Researcher: A tyrosine on a helix stands out at this site on the target, a bacterial sequence described as phage tail assembly chaperone protein E, or 41 or 14.

The target is: MAYQIEVKQIKPFPVAEFEVTVSGKTQTTHIVSLEESYFKKLTEGRITAEKLVYLSFEFLLDREPNTSILKRFNLREINHYFPEYENEIVTMF

The starting nanobody, numbered sequentially along its chain, is: QVQLVETGGGSVQAGDSLTLSCAASERIDSFALLGWYRQVPGKEREPVAALFVRSGRTNYADSVEGRFTISRDNAKNTMYLRMSSLKPEDTAVYYCAAADSILASEEDVYWGQGTQVTVSS

Computed backbone of the complex, before any changes:
Amino acid sequence: MAYQIEVKQIKPFPVAEFEVTVSGKTQTTHIVSLEESYFKKLTEGRITAEKLVYLSFEFLLDREPNTSILKRFNLREINHYFPEYENEIVTMF
Amino acid sequence: QVQLVETGGGSVQAGDSLTLSCAASERIDSFALLGWYRQVPGKEREPVAALFVRSGRTNYADSVEGRFTISRDNAKNTMYLRMSSLKPEDTAVYYCAAADSILASEEDVYWGQGTQVTVSS
């Protein structure tokens, strides 16, 4: 299923927050928190925080429907549920 | 109020098989995530197996991969953990778990009361 993903930063670092709207069969909205230390560790400055959140939703939606994704979560939680996340996401930069 | 009840624990010998069952008070297919965790006294509870209900994906801890299988039976409202080739290090209290969404923090997960599995040499 094709999804449309829109990411908007709504709070700045050091704990940034992003509003993510996913449009598919059902539209869902998510609040994603991202700690600056995790962002820098993962990206090493190669991409923007908004792009990281966008790519992370592409990763999740390739695996799960948007209706299964928690409405509010910290980006670091993805690797706890999908151990391949940190290795795969860096290839998508 | 979601309630989860584990059964099937017990004492077995190394190399044996054992299947745990977890009955849910709500429809098992209404959750996004089903799972099994285990805890050895004095250690943190650790994930063992997960089933992503809508995609059918499963994940396992490295220590149990190839030996344990998570499954479910929607008609019986029950999830299972089939454990084969059991080792003494599998000795723990096993908890079933369920969540309405993926990526939930531990406090947003529904937990069973736990069932003891003991594996002797």
């Amino acid at each position: 299923m094709a999804y449309q993903i829109e990411v908007k930063q709504i709070k700045p670092f050091p704990v940034a927050e992003f509003e993510v709207t996913v449009s598919g069969k059902t539209q869902t909205t998510h609040i994603v928190s991202l700690e600056e230390s995790y962002f820098k560790k993962l990206t090493e400055g190669r991409i923007t925080a908004e792009k990281l959140v966008y790519l992370s939703f592409e990763f999740l939606l390739d695996r799960e429907p948007n209706t299964s994704i928690l409405k509010r979560f910290n980006l670091r939680e993805i690797n706890h549920y999908f151990p391949e996340y940190e290795n795969e996401i860096v290839t998508m930069f | 109020q979601v309630q989860l009840v584990e059964t099937g624990g017990g004492s077995v010998q190394a190399g044996d098989s054992l299947t745990l069952s977890c009955a849910a008070s709500e429809r098992i297919d209404s959750f996004a995530l089903l799972g099994w965790y285990r805890q050895v006294p004095g250690k943190e509870r650790e994930p063992v197996a997960a089933l992503f209900v809508r995609s059918g994906r499963t994940n396992y801890a490295d220590s149990v991969e190839g030996r344990f299988t998570i499954s479910r039976d929607n008609a019986k409202n029950t999830m299972y953990l089939r454990m084969s080739s059991l080792k003494p290090e599998d000795t723990a209290v096993y908890y079933c778990a369920a969540a309405d969404s993926i990526l939930a923090s531990e406090e947003d997960v529904y937990w069973g009361q736990g069932t003891q599995v003991t594996v002797s040499s």

Modeller: That is the target's Tyr81. Every structure and binding outcome here is a computational prediction, not a measurement. Each round is compared with the baseline, the best design so far.

Researcher: Is the Leu103 to Tyr variant a poorer binder than the starting design?

Modeller: Yes, far poorer by prediction, with no reliable pose. In the binder's CDR3, Leu103 nestles against the target's Leu60, Phe73, Ile78 and Tyr81. A bulky ring with a hydroxyl probably fits this greasy pocket badly.

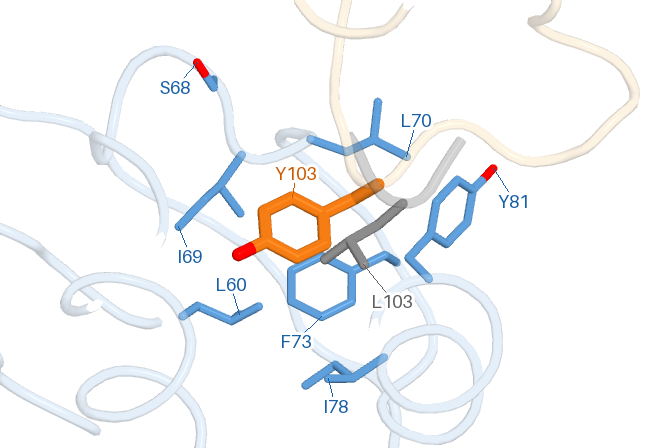
Leu103 to Tyr, overlaid on the earlier pose near Leu60, Phe73, Ile78 and Tyr81, with the old side chain gray, the new orange and target residues blue. These views use one predicted model apiece and draw its polar contacts as dashes; the text follows the consensus of the predictions, so the two can differ.

Researcher: True or false: Arg57 to Asn with Leu103 to Pro weakens binding.

Modeller: True, predicted binding is much weaker and the pose uncertain. Arg57, in CDR2, forms a salt bridge with the target's Glu84, which neutral Asn cannot. Pro shortens the pocket side chain and constrains the backbone. Either could be responsible.

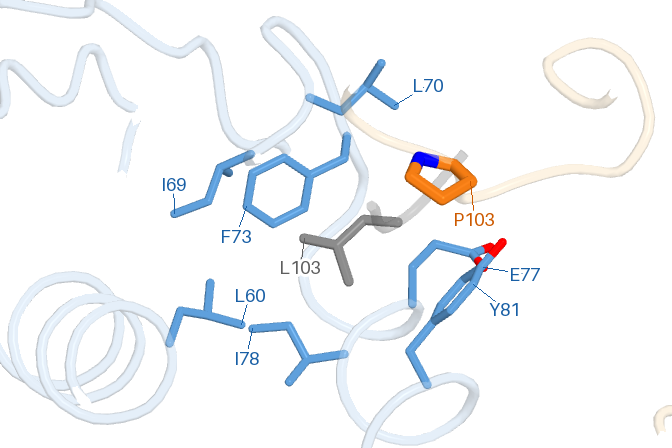
Leu103 to Pro, overlaid on the earlier pose near the target's Leu60, Phe73 and Ile78.

Researcher: Does Ala32 to Thr make it bind better?

Modeller: No, it is predicted to bind worse, without a dependable pose. Ala32, in CDR1, only grazes the target's Ser68, so contacts explain little. There may be no room for a branched side chain.

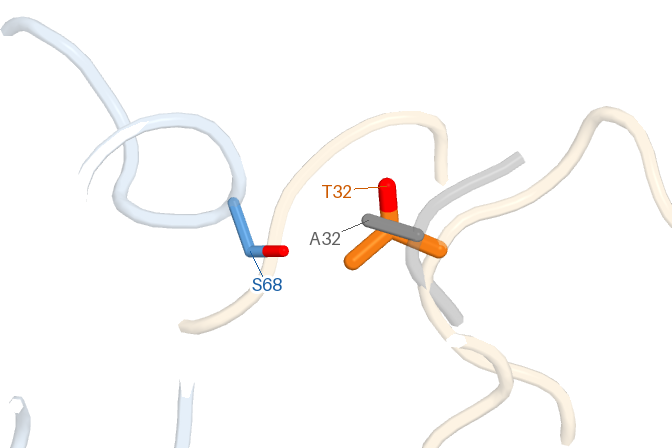
Ala32 to Thr beside the target's Ser68.

Researcher: Do Ser55 to Val and Ser101 to Asp together give better affinity?

Modeller: No, far poorer predicted affinity, and no trustworthy pose. Val lacks the hydroxyl through which CDR2's Ser55 hydrogen-bonds to the target's Glu64. Asp puts a charge where CDR3's Ser101 rests on the target's nonpolar Leu70. Their effects cannot be separated.

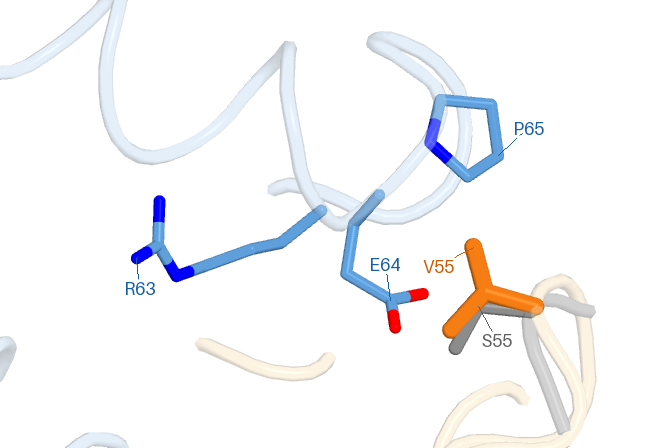
Ser55 to Val, overlaid on the earlier pose near the target's Arg63, Glu64 and Pro65.

Researcher: Is Phe52 to Ser with Ser101 to His an upgrade?

Modeller: No, a large predicted downgrade, with the pose unresolved. Phe52, in CDR2, lies against the target's Glu64, Tyr81 and Phe82, a surface little Ser could hardly cover. His also adds bulk near the target's Leu70, so this round alone cannot assign blame.

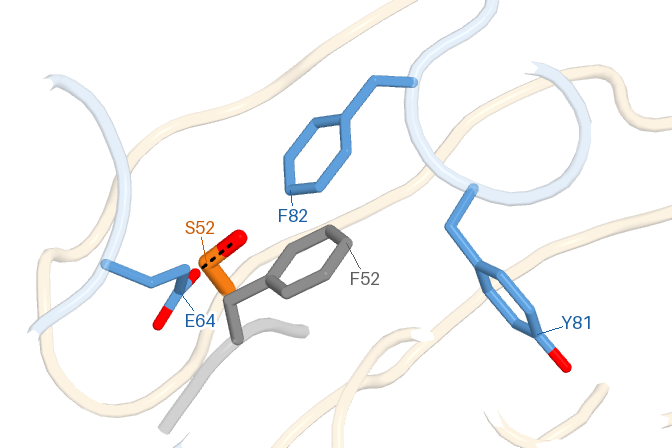
Phe52 to Ser with the target's Glu64, Tyr81 and Phe82.

Researcher: Is the Ile102 to Gly variant a poorer binder?

Modeller: Yes, much poorer in the model, which cannot place it confidently. CDR3's Ile102 touches the target's Glu64, Ile69 and Phe82, while its backbone hydrogen-bonds to those of Ser68 and Leu70. Gly removes the side chain and may loosen that backbone pairing.

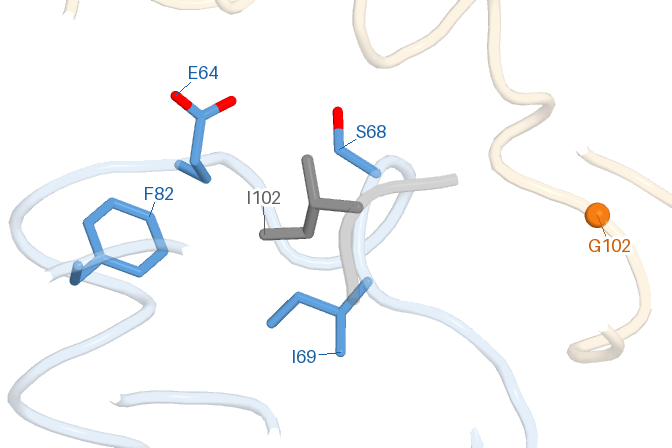
Ile102 to Gly, overlaid on the earlier pose near the target's Glu64, Ser68, Ile69 and Phe82.

Researcher: True or false: Leu103 to Arg weakens binding.

Modeller: True, it is expected to become far weaker, with no convincing pose. Burying a long, charged side chain in the pocket Leu fills is probably costly.

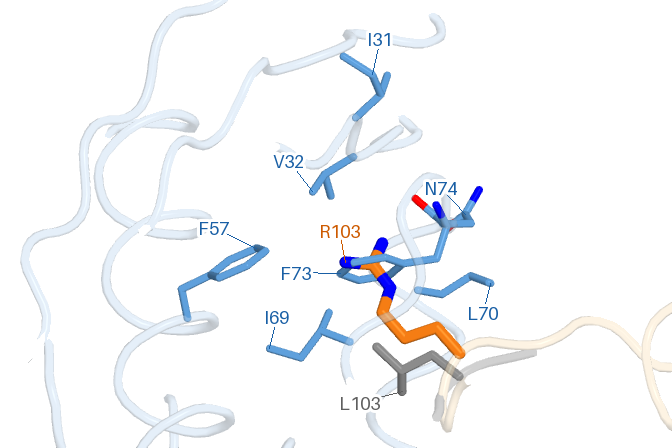
Leu103 to Arg, overlaid on the earlier pose near the target's Ile69, Leu70 and Phe73.

Researcher: Does Arg57 to Asp with Ala104 to Ser improve binding?

Modeller: No, modelled binding falls sharply and the pose is doubtful. Arg57 lies against the target's like-charged Arg63, which Asp might suit, but Asp could repel its salt-bridge partner, Glu84. CDR3's Ala104 bonds to the target's Tyr81 through its backbone, which Ser retains. Neither edit is isolated.

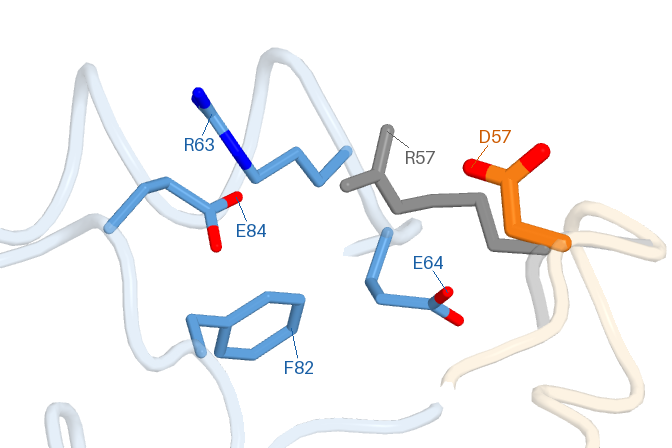
Arg57 to Asp, overlaid on the earlier pose near the target's Arg63 and Glu84.

Researcher: Does Ser101 to Ile give better affinity?

Modeller: No, much poorer computed affinity, with no settled pose. A greasy side chain might seem suited to the target's Leu70, which Ser touches, but branching next to the backbone may crowd the loop.

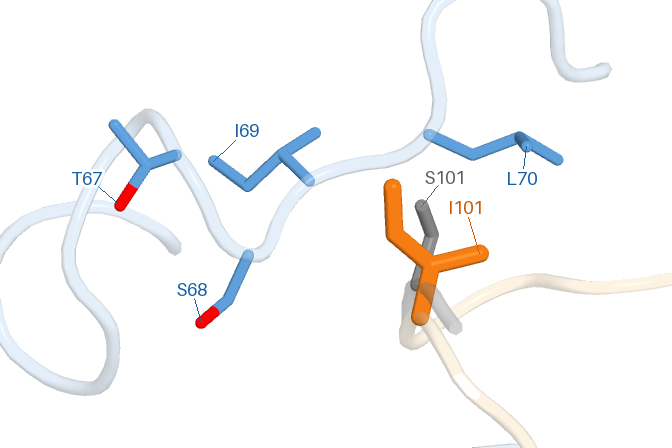
Ser101 to Ile near the target's Ser68, Ile69 and Leu70.

Researcher: Is Ala104 to Leu an upgrade?

Modeller: No, a predicted downgrade. Leu keeps the backbone hydrogen bond to the target's Tyr81 and additionally reaches Leu70. The contacts do not explain the loss, but extra contact evidently need not help.

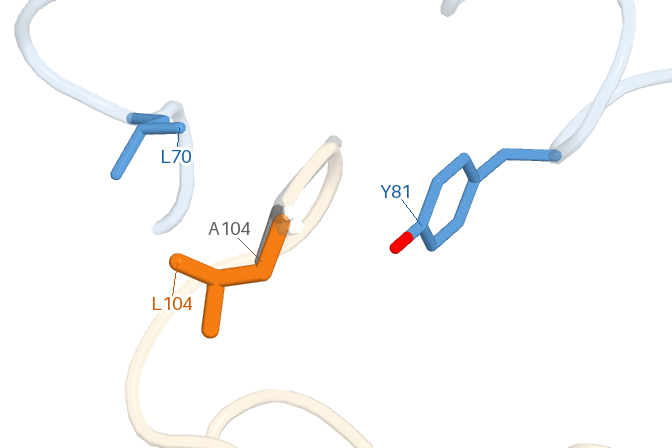
Ala104 to Leu with the target's Leu70 and Tyr81.

Researcher: Is the variant with Arg54 to His and Ile102 to His a poorer binder?

Modeller: Yes, far poorer by prediction, and its placement is uncertain. CDR2's Arg54 leans on the target's Pro65 and hydrogen-bonds to Ser68 and the Thr67 backbone, which shorter His may not reach. The other His brings a polar ring toward the target's Ile69 and Phe82. Either could hurt.

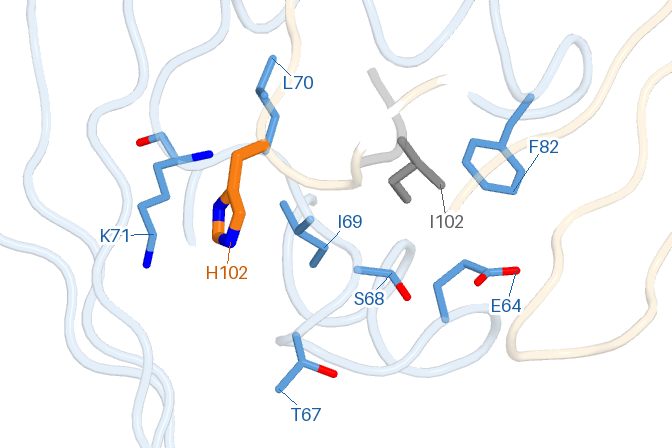
Ile102 to His, overlaid on the earlier pose near the target's Glu64, Ile69 and Phe82.

Researcher: True or false: Arg54 to Lys weakens binding.

Modeller: False; predicted binding barely shifts, and the baseline stays. Lys keeps the contact with the target's Pro65 but loses the hydrogen bonds to Thr67 and Ser68, suggesting they contribute little.

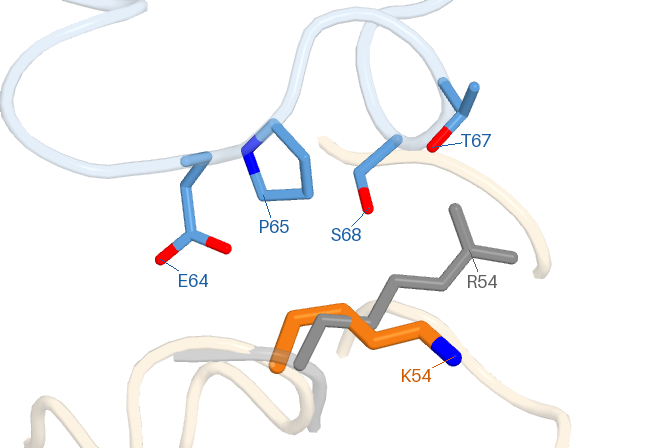
Arg54 to Lys near the target's Pro65, Thr67 and Ser68.

Researcher: Does Phe52 to Ile make it bind better?

Modeller: No, it is predicted to bind far worse, with no credible pose. Ile is still hydrophobic, so the flat ring itself probably matters against the target's Tyr81 and Phe82.

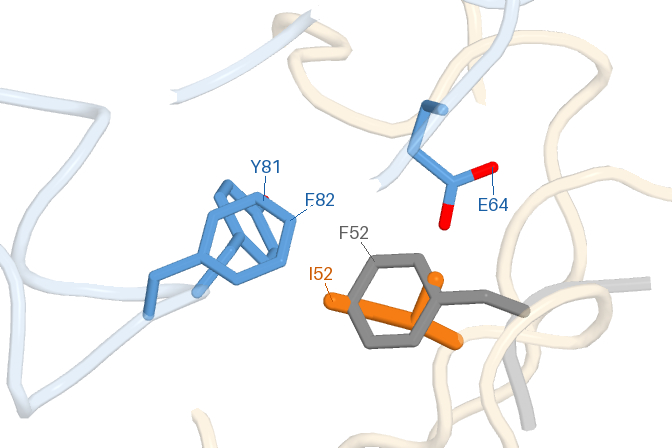
Phe52 to Ile with the target's Glu64, Tyr81 and Phe82.

Researcher: Does Leu103 to Val give better affinity?

Modeller: No, poorer predicted affinity, and the pose is unreliable. Val has suitable chemistry but is probably too short to fill the pocket as Leu does.

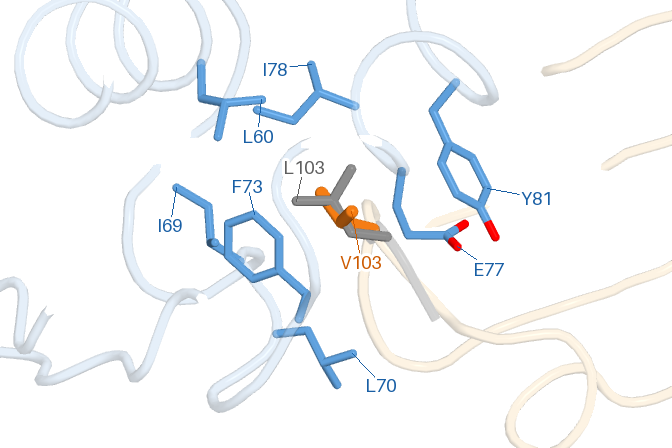
Leu103 to Val among the target's Leu60, Phe73, Ile78 and Tyr81.

Researcher: Is Ser101 to His alone an upgrade?

Modeller: Yes, a predicted upgrade, and it becomes the baseline. Ser touched only the target's Leu70, while His also lies along Ser68 and Ile69. Its flat ring may cover this loop without Ile's crowding near the backbone. That points to Phe52 to Ser as the trouble in the earlier pairing.

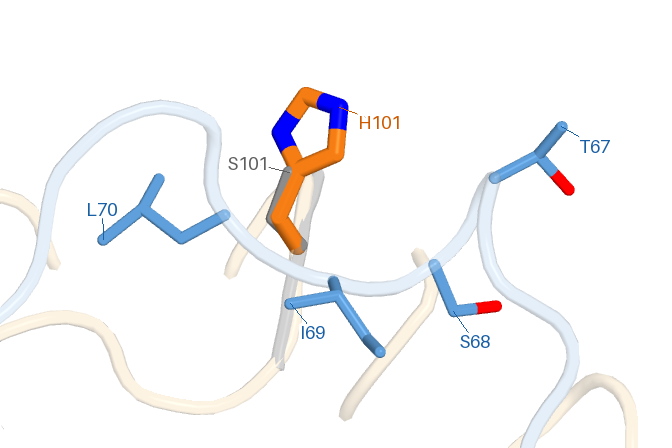
Ser101 to His along the target's Ser68, Ile69 and Leu70.

Researcher: Is the variant adding Arg54 to Lys and Val109 to Phe a poorer binder than this baseline?

Modeller: No, it is predicted to be better, and both edits carry forward. Lys again keeps the target's Pro65 and gives up the Ser68 hydrogen bond. In CDR3, Val109 only brushed the target's Tyr81, whereas Phe presses against it. The binder's Ile102 also gains contact with that tyrosine, and Leu103 a backbone hydrogen bond to it. Since Lys alone changed little earlier, Phe is the likelier contributor, though it is never tried alone.

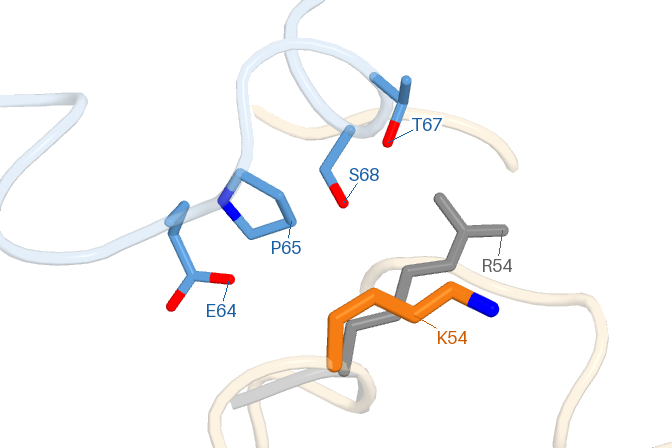
Arg54 to Lys beside the target's Pro65, Thr67 and Ser68.

Researcher: True or false: Leu103 to Val weakens this baseline.

Modeller: True, modelled binding becomes much weaker. Val still touches the target's Phe73 and Ile78 but loses Leu60, Glu77 and Tyr81, including the backbone hydrogen bond. The binder's Ile102 loses Tyr81 too. Underfilling the pocket seems to unsettle its neighbour.

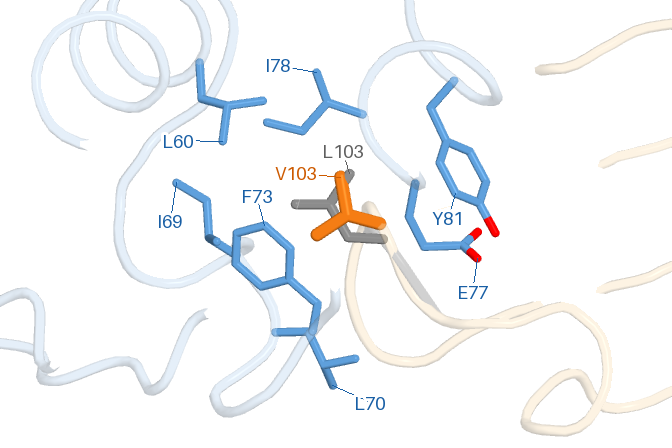
Leu103 to Val near the target's Leu60, Phe73, Glu77, Ile78 and Tyr81.

Researcher: Does Ile102 to Leu improve binding?

Modeller: Yes, predicted binding goes up, and the edit is kept. Leu holds the target's Glu64 and Tyr81 and preserves the backbone pairing with Ser68 and Leu70. It trades contact with Ile69 and Phe82 for packing against Ser68. That exchange does not clearly explain the gain, though moving the branch outward may ease the fit.

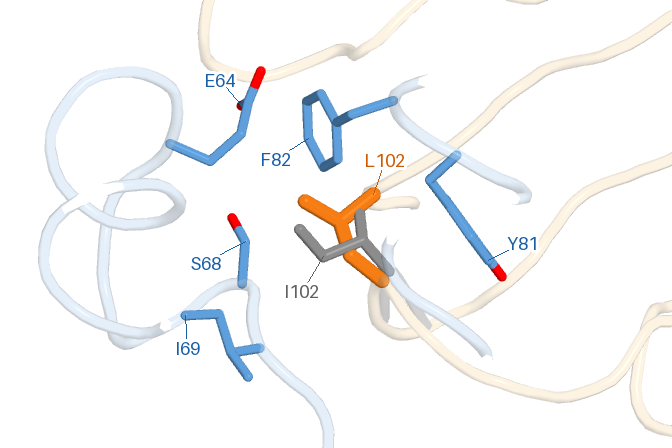
Ile102 to Leu near the target's Glu64, Ser68, Ile69, Tyr81 and Phe82.

Researcher: Which design comes out best overall?

Modeller: The one combining Arg54 to Lys, Ser101 to His, Ile102 to Leu and Val109 to Phe. It is predicted to bind far better than the start, with a confidently modelled interface.

Its sequence is: QVQLVETGGGSVQAGDSLTLSCAASERIDSFALLGWYRQVPGKEREPVAALFVKSGRTNYADSVEGRFTISRDNAKNTMYLRMSSLKPEDTAVYYCAAADHLLASEEDFYWGQGTQVTVSS

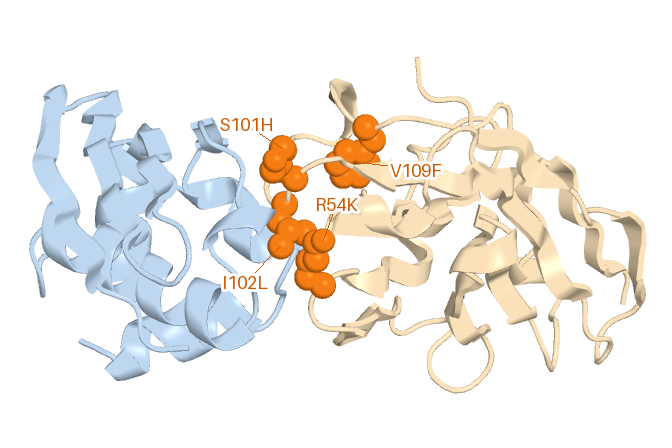
The final complex, with the target pale blue, the binder pale orange and side chains that differ from the start as orange spheres.

Researcher: What does this target want from a binder?

Modeller: The predictions favor surrounding the target's Tyr81 with nonpolar side chains, here the binder's Leu33, Phe52, Leu102, Leu103 and Phe109, with hydrogen bonds from Asn59 and the CDR3 backbone. They favor Leu at binder position 103 to fill the pocket, an aromatic ring at 52, His at 101 along the target's loop, and Leu at 102 with its backbone pairing intact. Position 54 accepts Arg or Lys.

The final model also has the binder's Ser55, Arg57 and Ser105 pairing with the target's Glu64, Glu84 and Glu77 respectively, though their individual worth is untested. The predictions argue against shorter, bulkier or charged residues at binder position 103, Gly at 102, Ile at 52 or 101, and enlarging Ala32 to Thr or Ala104 to Leu.